Student: How does a nanobody grip a surface that mixes charged side chains, exposed backbone and greasy patches? That is the problem posed by this site on a MaoC-like domain-containing protein from Hyphomicrobiales.

Target: MSGAQTDLPVWVFDDFSPGQPLGNFAITLDDAHLDNWTAIYGERKSNESVPAGMLVAAMMEAYLNAAQPRPPGNIHASQKLVFGRSVKAGDKLEAQVSCLSKERRKERGWVTFGVVLSVEGQDVLNGEIRTIWAR

Starting nanobody: QVQLVESGGGLVQAGGSLRLSCAASGSISNFPYMGWYRQAPGKQREVVATSTGPSRTKYADSVKGRFTISRDNDKNTVDLQMNNLKPEDTADYYCRAVRIDYSGTIRDYWGQGTQVTVSS

Co-folded model of the target and the binder:
Amino acid sequence: MSGAQTDLPVWVFDDFSPGQPLGNFAITLDDAHLDNWTAIYGERKSNESVPAGMLVAAMMEAYLNAAQPRPPGNIHASQKLVFGRSVKAGDKLEAQVSCLSKERRKERGWVTFGVVLSVEGQDVLNGEIRTIWAR
Amino acid sequence: QVQLVESGGGLVQAGGSLRLSCAASGSISNFPYMGWYRQAPGKQREVVATSTGPSRTKYADSVKGRFTISRDNDKNTVDLQMNNLKPEDTADYYCRAVRIDYSGTIRDYWGQGTQVTVSS
């Protein structure tokens, strides 16, 4: 994400510390989000659980907003997802993003991020995102 | 939608202090970028202080050492503590917040502003 902020230093590999919190975000999956989903994947009954794909989108939103500004050229190498409780429309998701680990191998800086989505303290999605950090 | 509401502006004597506050409301909270900008009459809007986290801040040279930006993620607010105010700090002060939505689009929000007048 290189275009949003030009006057703050970008996060570089050396700025990360394993265990470091990187941001706490709140996201409400409202009817507009569900309407977009319904337009693509079909109708849903009211009271049904929010689809897993929307939970992954919320995880990615939280991740994208952490550690900003970012240098161009970061690589999303892999991810691991563990789902927990279901979520209903209108629930307020809390997302906590952290640096889980980092490792420099040769010229590449590997950073692993954790994203925990929860509702009222109960885990909804635990994500790990493994990246190669450009700088 | 997101709305930013500034408060804390007013008239203050030179050497005094003010604390500006900006509260973000709506379905989204905790912005990766928040900042304060100001515009004096007849001048272009300029950056005053910006933050992407508690220890990741930047200040205009003219306010370094006098102004402190701080964030409260629980209240979804960003504050600007302004100490040792000078007449040249007189301006409309604007809050800005930037977030990336779930689709990857950069969203840029501005408040309506709050007036600070520093009398000599």

Tutor: Polar groups that give up water need new partners, and nonpolar ones need a close fit. Every structure and outcome here is computed, with no binding measured. Numbering runs sequentially along each chain, not by an antibody scheme.

Student: In the binder's CDR1, Pro32 rests against the target's Asn65 and Gln68. What does Pro32 to Lys do?

Tutor: It is expected to hurt badly. The mutant has no reliable pose, so its contacts are unknown. A long, charged side chain may simply not fit here.

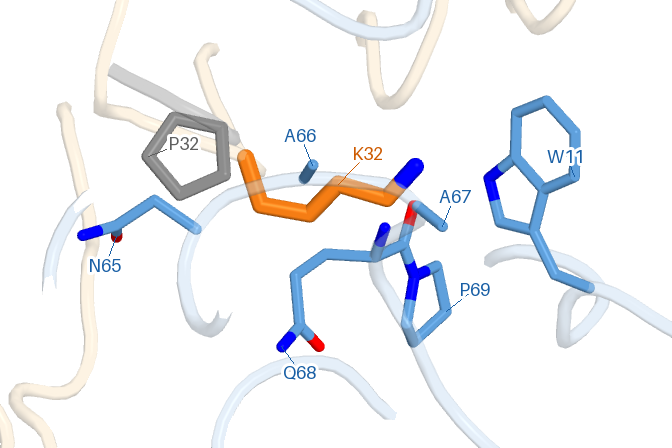
Pro32 to Lys, laid onto the earlier pose near target Asn65 and Gln68, with the old side chain gray, the new one orange and target residues blue. Dashes in these pictures mark polar contacts in a single prediction; the text counts only contacts that most of the models share.

Student: CDR3's Ile106 touches the target's Met1. What about Ile106 to Glu?

Tutor: Predicted affinity increases, and this becomes the working design. Glu still touches Met1, while binder Thr52 gains contact with target Pro69. A polar residue may suit the exposed chain end, though the contacts don't settle it.

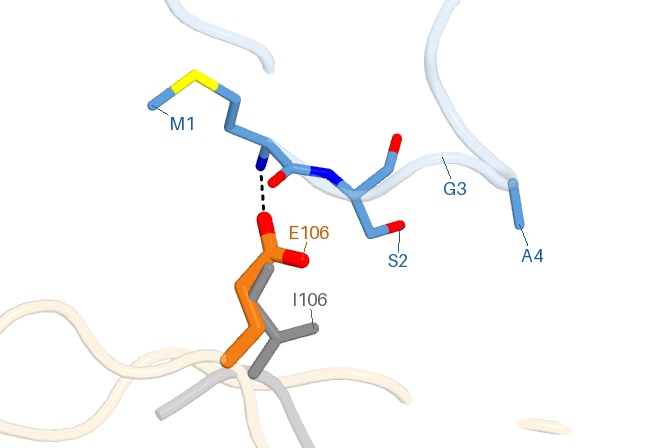
Ile106 to Glu, beside target Met1 and Ser2.

Student: CDR2's Arg56 forms a salt bridge with target Asp15, hydrogen-bonds to Pro9's backbone and lies against Trp11. And Arg56 to Tyr?

Tutor: That is expected to hurt. Tyr touches Trp11 and Gln20 but makes neither polar link, and the pose shifts, costing CDR1 its contacts with target Asn24, Phe25 and Ala26. Arginine's charge and hydrogen bonding probably anchor the binder.

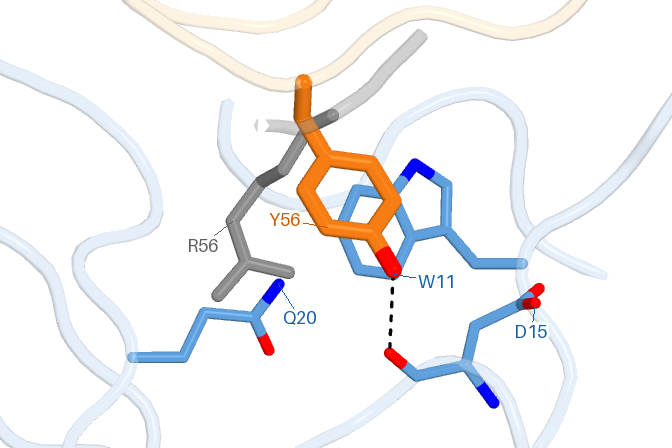
Arg56 to Tyr, with the old binder laid onto the new pose, near target Trp11, Asp15 and Gln20.

Student: CDR3's Tyr102 sits on the target's helical Ala57 and Glu61. How does Tyr102 to Trp fare?

Tutor: Predicted affinity hardly changes, so Tyr stays. Trp keeps only the Ala57 contact, suggesting that either ring can cover this spot.

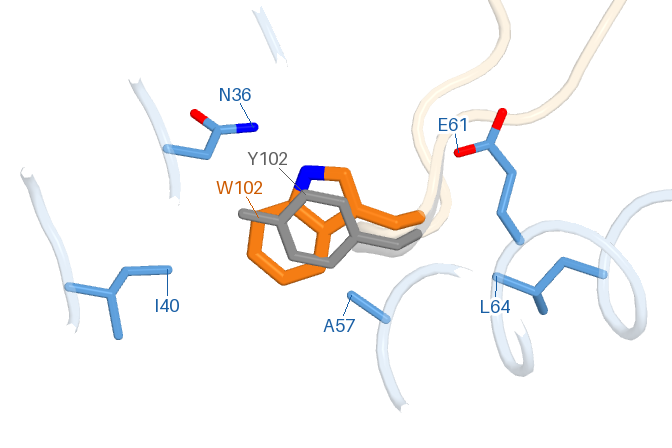
Tyr102 to Trp, near target Ala57 and Glu61.

Student: Thr52 in CDR2 touches target Gln68 and Pro69 and hydrogen-bonds to Gln68's backbone. What follows from Thr52 to Asn?

Tutor: Predicted affinity decreases. Asn keeps the hydrogen bond and touches Leu8 and Gln68, but loses Pro69. Its amide may be too polar for that leucine and proline.

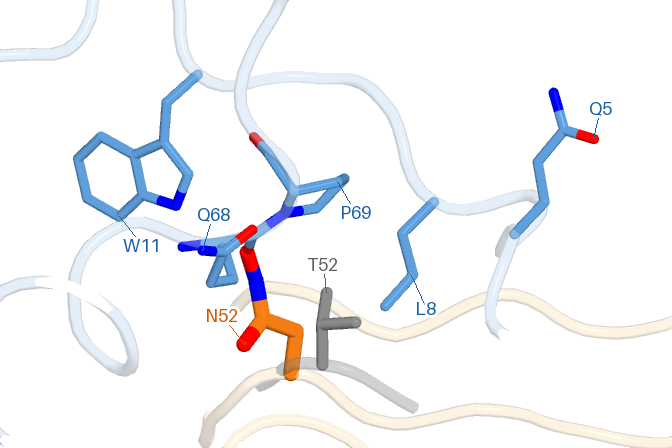
Thr52 to Asn, among target Leu8, Gln68 and Pro69.

Student: Back at Pro32, against target Asn65 and Gln68, what about Pro32 to Gly?

Tutor: It is expected to make little difference, and Pro stays. Gly only grazes Phe25 and Asn65, and the pose shifts. The ring seems dispensable, so lysine's trouble is probably its bulk or charge.

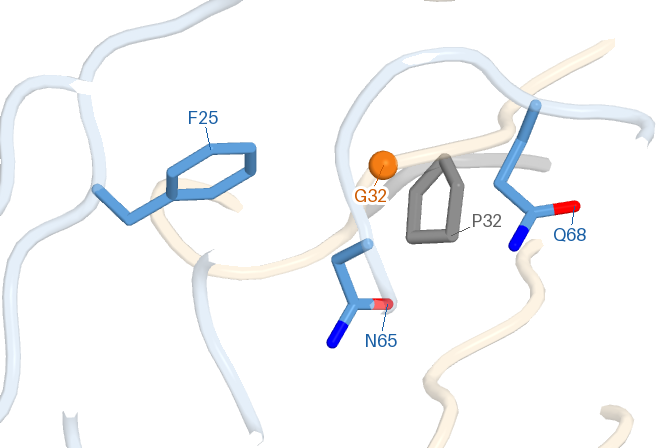
Pro32 to Gly, near target Phe25, Asn65 and Gln68.

Student: CDR3's Gly104 just brushes target Leu64. What does Gly104 to Ser bring?

Tutor: A decrease in predicted affinity. Ser is equally peripheral, but the pose shifts and CDR1's contacts rearrange. Perhaps the loop needs a backbone shape that glycine adopts more easily.

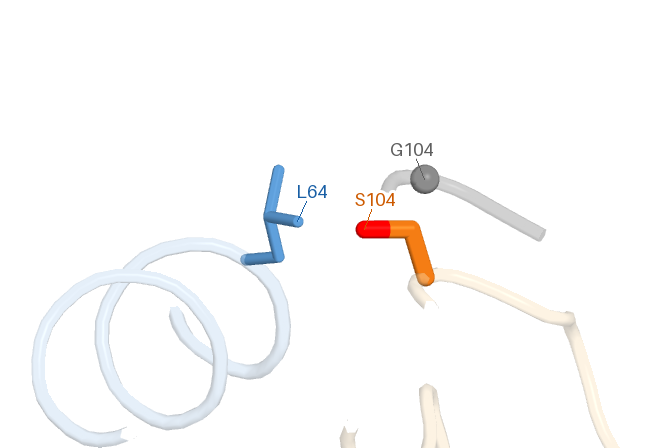
Gly104 to Ser, beside target Leu64.

Student: CDR1's Ile28 makes only glancing contact with target Ala26, Ile27 and Glu61. And Ile28 to His?

Tutor: This is expected to help, and His joins Glu106 in the working design. It rests on Ile27 and hydrogen-bonds to Glu61. The imidazole plausibly serves both a greasy neighbour and an acidic one, which isoleucine cannot.

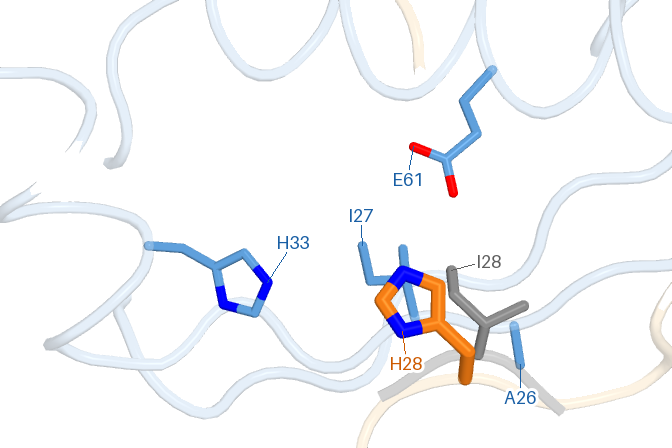
Ile28 to His, near target Ala26, Ile27 and Glu61.

Student: Ser51 in CDR2 scarcely reaches target Leu8. What happens with Ser51 to Met?

Tutor: Predicted affinity goes down. Met finds no lasting contact, while binder Thr52 loses Pro69 and its hydrogen bond to Gln68. The added bulk may disturb CDR2.

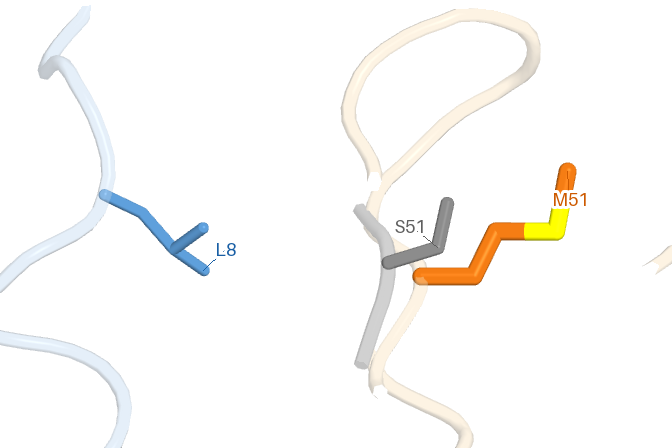
Ser51 to Met, near target Leu8.

Student: Tyr102 now rests on target Ala57. What about Tyr102 to Gly?

Tutor: The substitution is expected to hurt. Gly merely skims Glu61 and leaves Ala57 uncovered. Since Trp is tolerated, a sizeable side chain seems to matter more than tyrosine's hydroxyl.

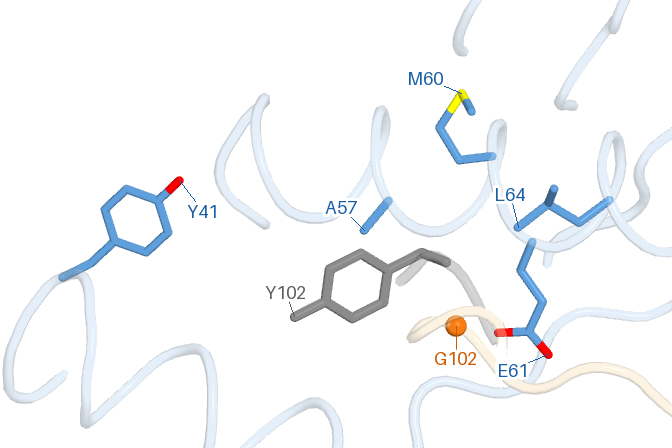
Tyr102 to Gly, near target Ala57 and Glu61.

Student: His28 has its contact with target Ile27 and its hydrogen bond to Glu61. How does His28 to Trp compare?

Tutor: Predicted affinity decreases. Trp touches Phe25, Ile27, Glu61 and Asn65, but the hydrogen bond disappears, and binder Thr52 lets go of Gln68. Broader contact apparently fails to repay those losses.

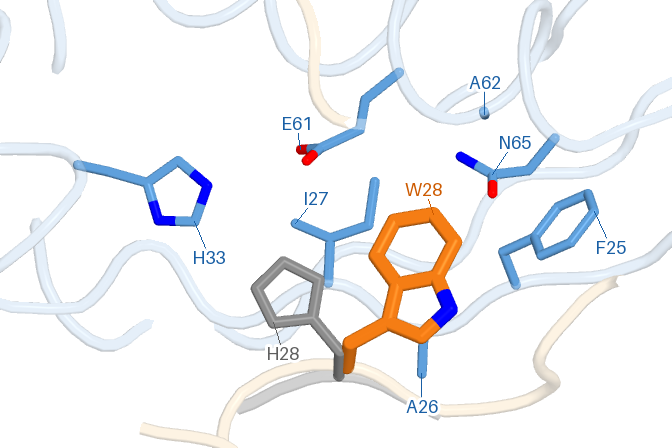
His28 to Trp, among target Phe25, Ile27, Glu61 and Asn65.

Student: Arg56 engages target Pro9, Trp11 and Asp15. What is the effect of Arg56 to Leu?

Tutor: Predicted affinity decreases sharply. Leu touches Trp11 and Asp15 but cannot pair with the acid. The pose shifts, and binder Ser27 and His28 lose their hold. As with Tyr, nonpolar contact seems a poor replacement for arginine's polar links.

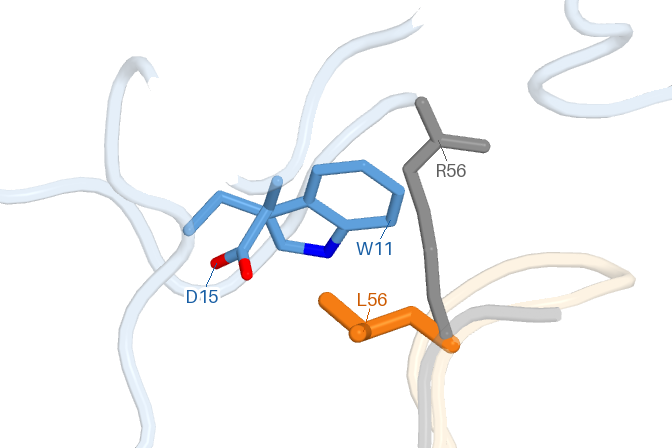
Arg56 to Leu, with the old binder laid onto the new pose, near target Trp11 and Asp15.

Student: CDR1's Asn30 hydrogen-bonds to the backbone of target Asn24 and leans on Phe25. And Asn30 to Gly?

Tutor: Predicted affinity increases, so the working design takes Gly30 too. It hardly touches either residue, so contacts don't explain the gain. Glycine might let the loop lie along the target's strand with less strain.

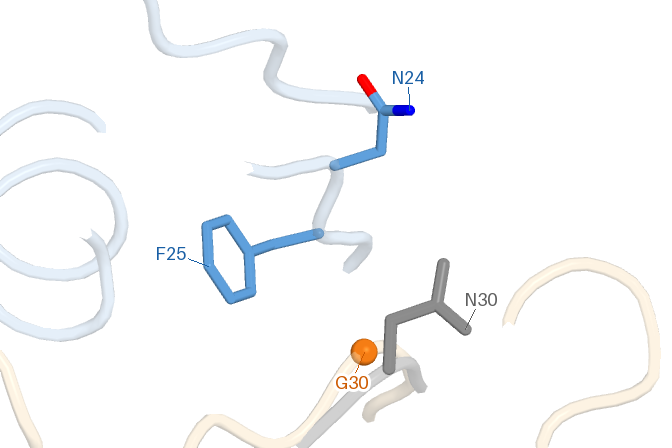
Asn30 to Gly, beside target Asn24 and Phe25.

Student: Lys58 in CDR2 lies against target Asp7. What does Lys58 to Val do?

Tutor: It is expected to hurt. Val touches Leu8 instead, and binder Thr52 loses Pro69. A long, positive side chain likely suits the acidic neighbour better, even without a modelled salt bridge.

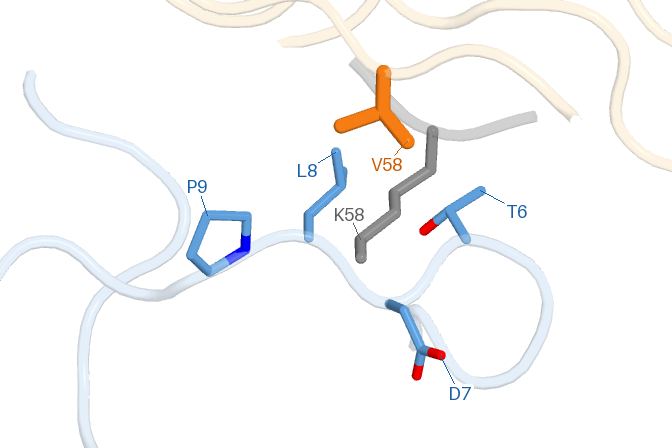
Lys58 to Val, near target Asp7 and Leu8.

Student: Thr52 now touches target Leu8, Gln68 and Pro69, still bonded to Gln68's backbone. What about Thr52 to Tyr?

Tutor: Predicted affinity holds about steady, and Thr stays. Tyr covers Leu8, Pro9 and Pro69, but the hydrogen bond goes, as does binder Arg56's to Pro9. Nonpolar contact may compensate, which fits Asn faring worse despite keeping its bond.

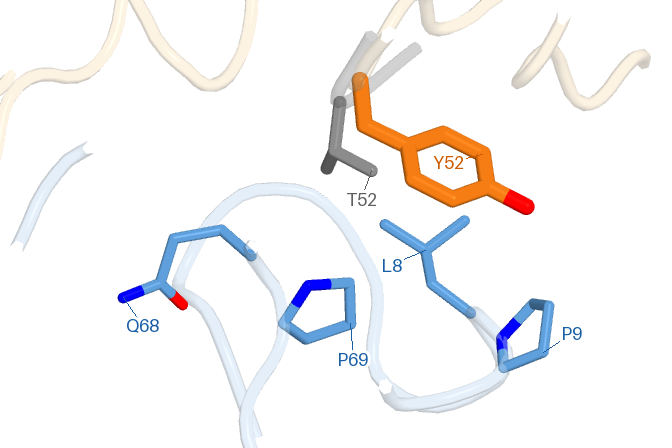
Thr52 to Tyr, among target Leu8, Pro9, Gln68 and Pro69.

Student: CDR3's Asp108 only grazes target Met1. And Asp108 to Lys?

Tutor: It is expected neither to help nor to hurt, so Asp stays. Lys has no persistent contact, and the position is probably too peripheral for its charge to matter.

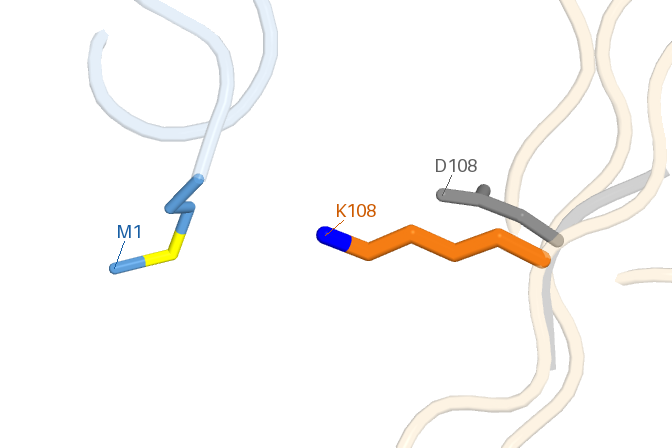
Asp108 to Lys, near target Met1.

Student: Which design comes out best overall?

Tutor: The one combining Ile28 to His, Asn30 to Gly and Ile106 to Glu. Its predicted affinity is far above the start's, and its interface is modelled with confidence.

Final nanobody: QVQLVESGGGLVQAGGSLRLSCAASGSHSGFPYMGWYRQAPGKQREVVATSTGPSRTKYADSVKGRFTISRDNDKNTVDLQMNNLKPEDTADYYCRAVRIDYSGTERDYWGQGTQVTVSS

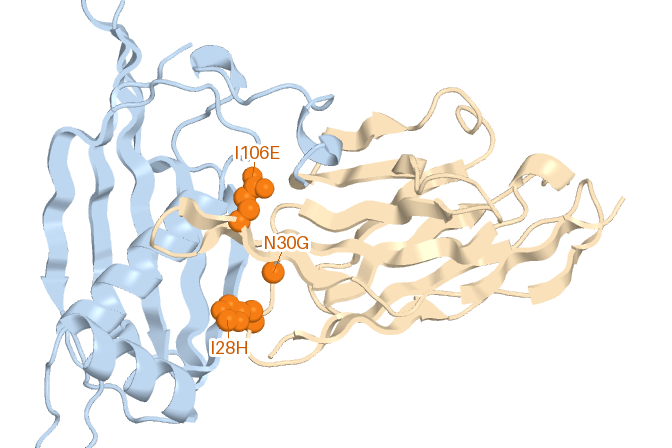
The whole final complex, with the target pale blue, the binder pale orange and side chains that differ from the start as orange spheres.

Student: So what does this target want from a binder?

Tutor: In CDR2, the predictions favor Arg56 for target Asp15, Trp11 and the nearby backbone, and Lys58 beside Asp7. Position 52 needs some nonpolar surface for Leu8 and Pro69, as Thr or Tyr offers.

In CDR1, they favor His28 against target Ile27, Gly30, and a compact residue at 32. His28's hydrogen bond to Glu61 is absent from the final model, so its role is uncertain. Binder Ser27 and Ser29 pair backbone to backbone with target Thr28 and Ala26.

In CDR3, they favor an aromatic ring at 102 over target Ala57, Gly104, and Glu106, which hydrogen-bonds to target Ser2 in the final model. Binder Arg99 forms a salt bridge with Glu61 and Ile100 lies on Leu64 and Gln68, though no mutant tests either.

They argue most strongly against Lys at 32 and Leu at 56. They also disfavor Tyr at 56, Trp at 28, Met at 51, Asn at 52, Val at 58, Gly at 102 and Ser at 104.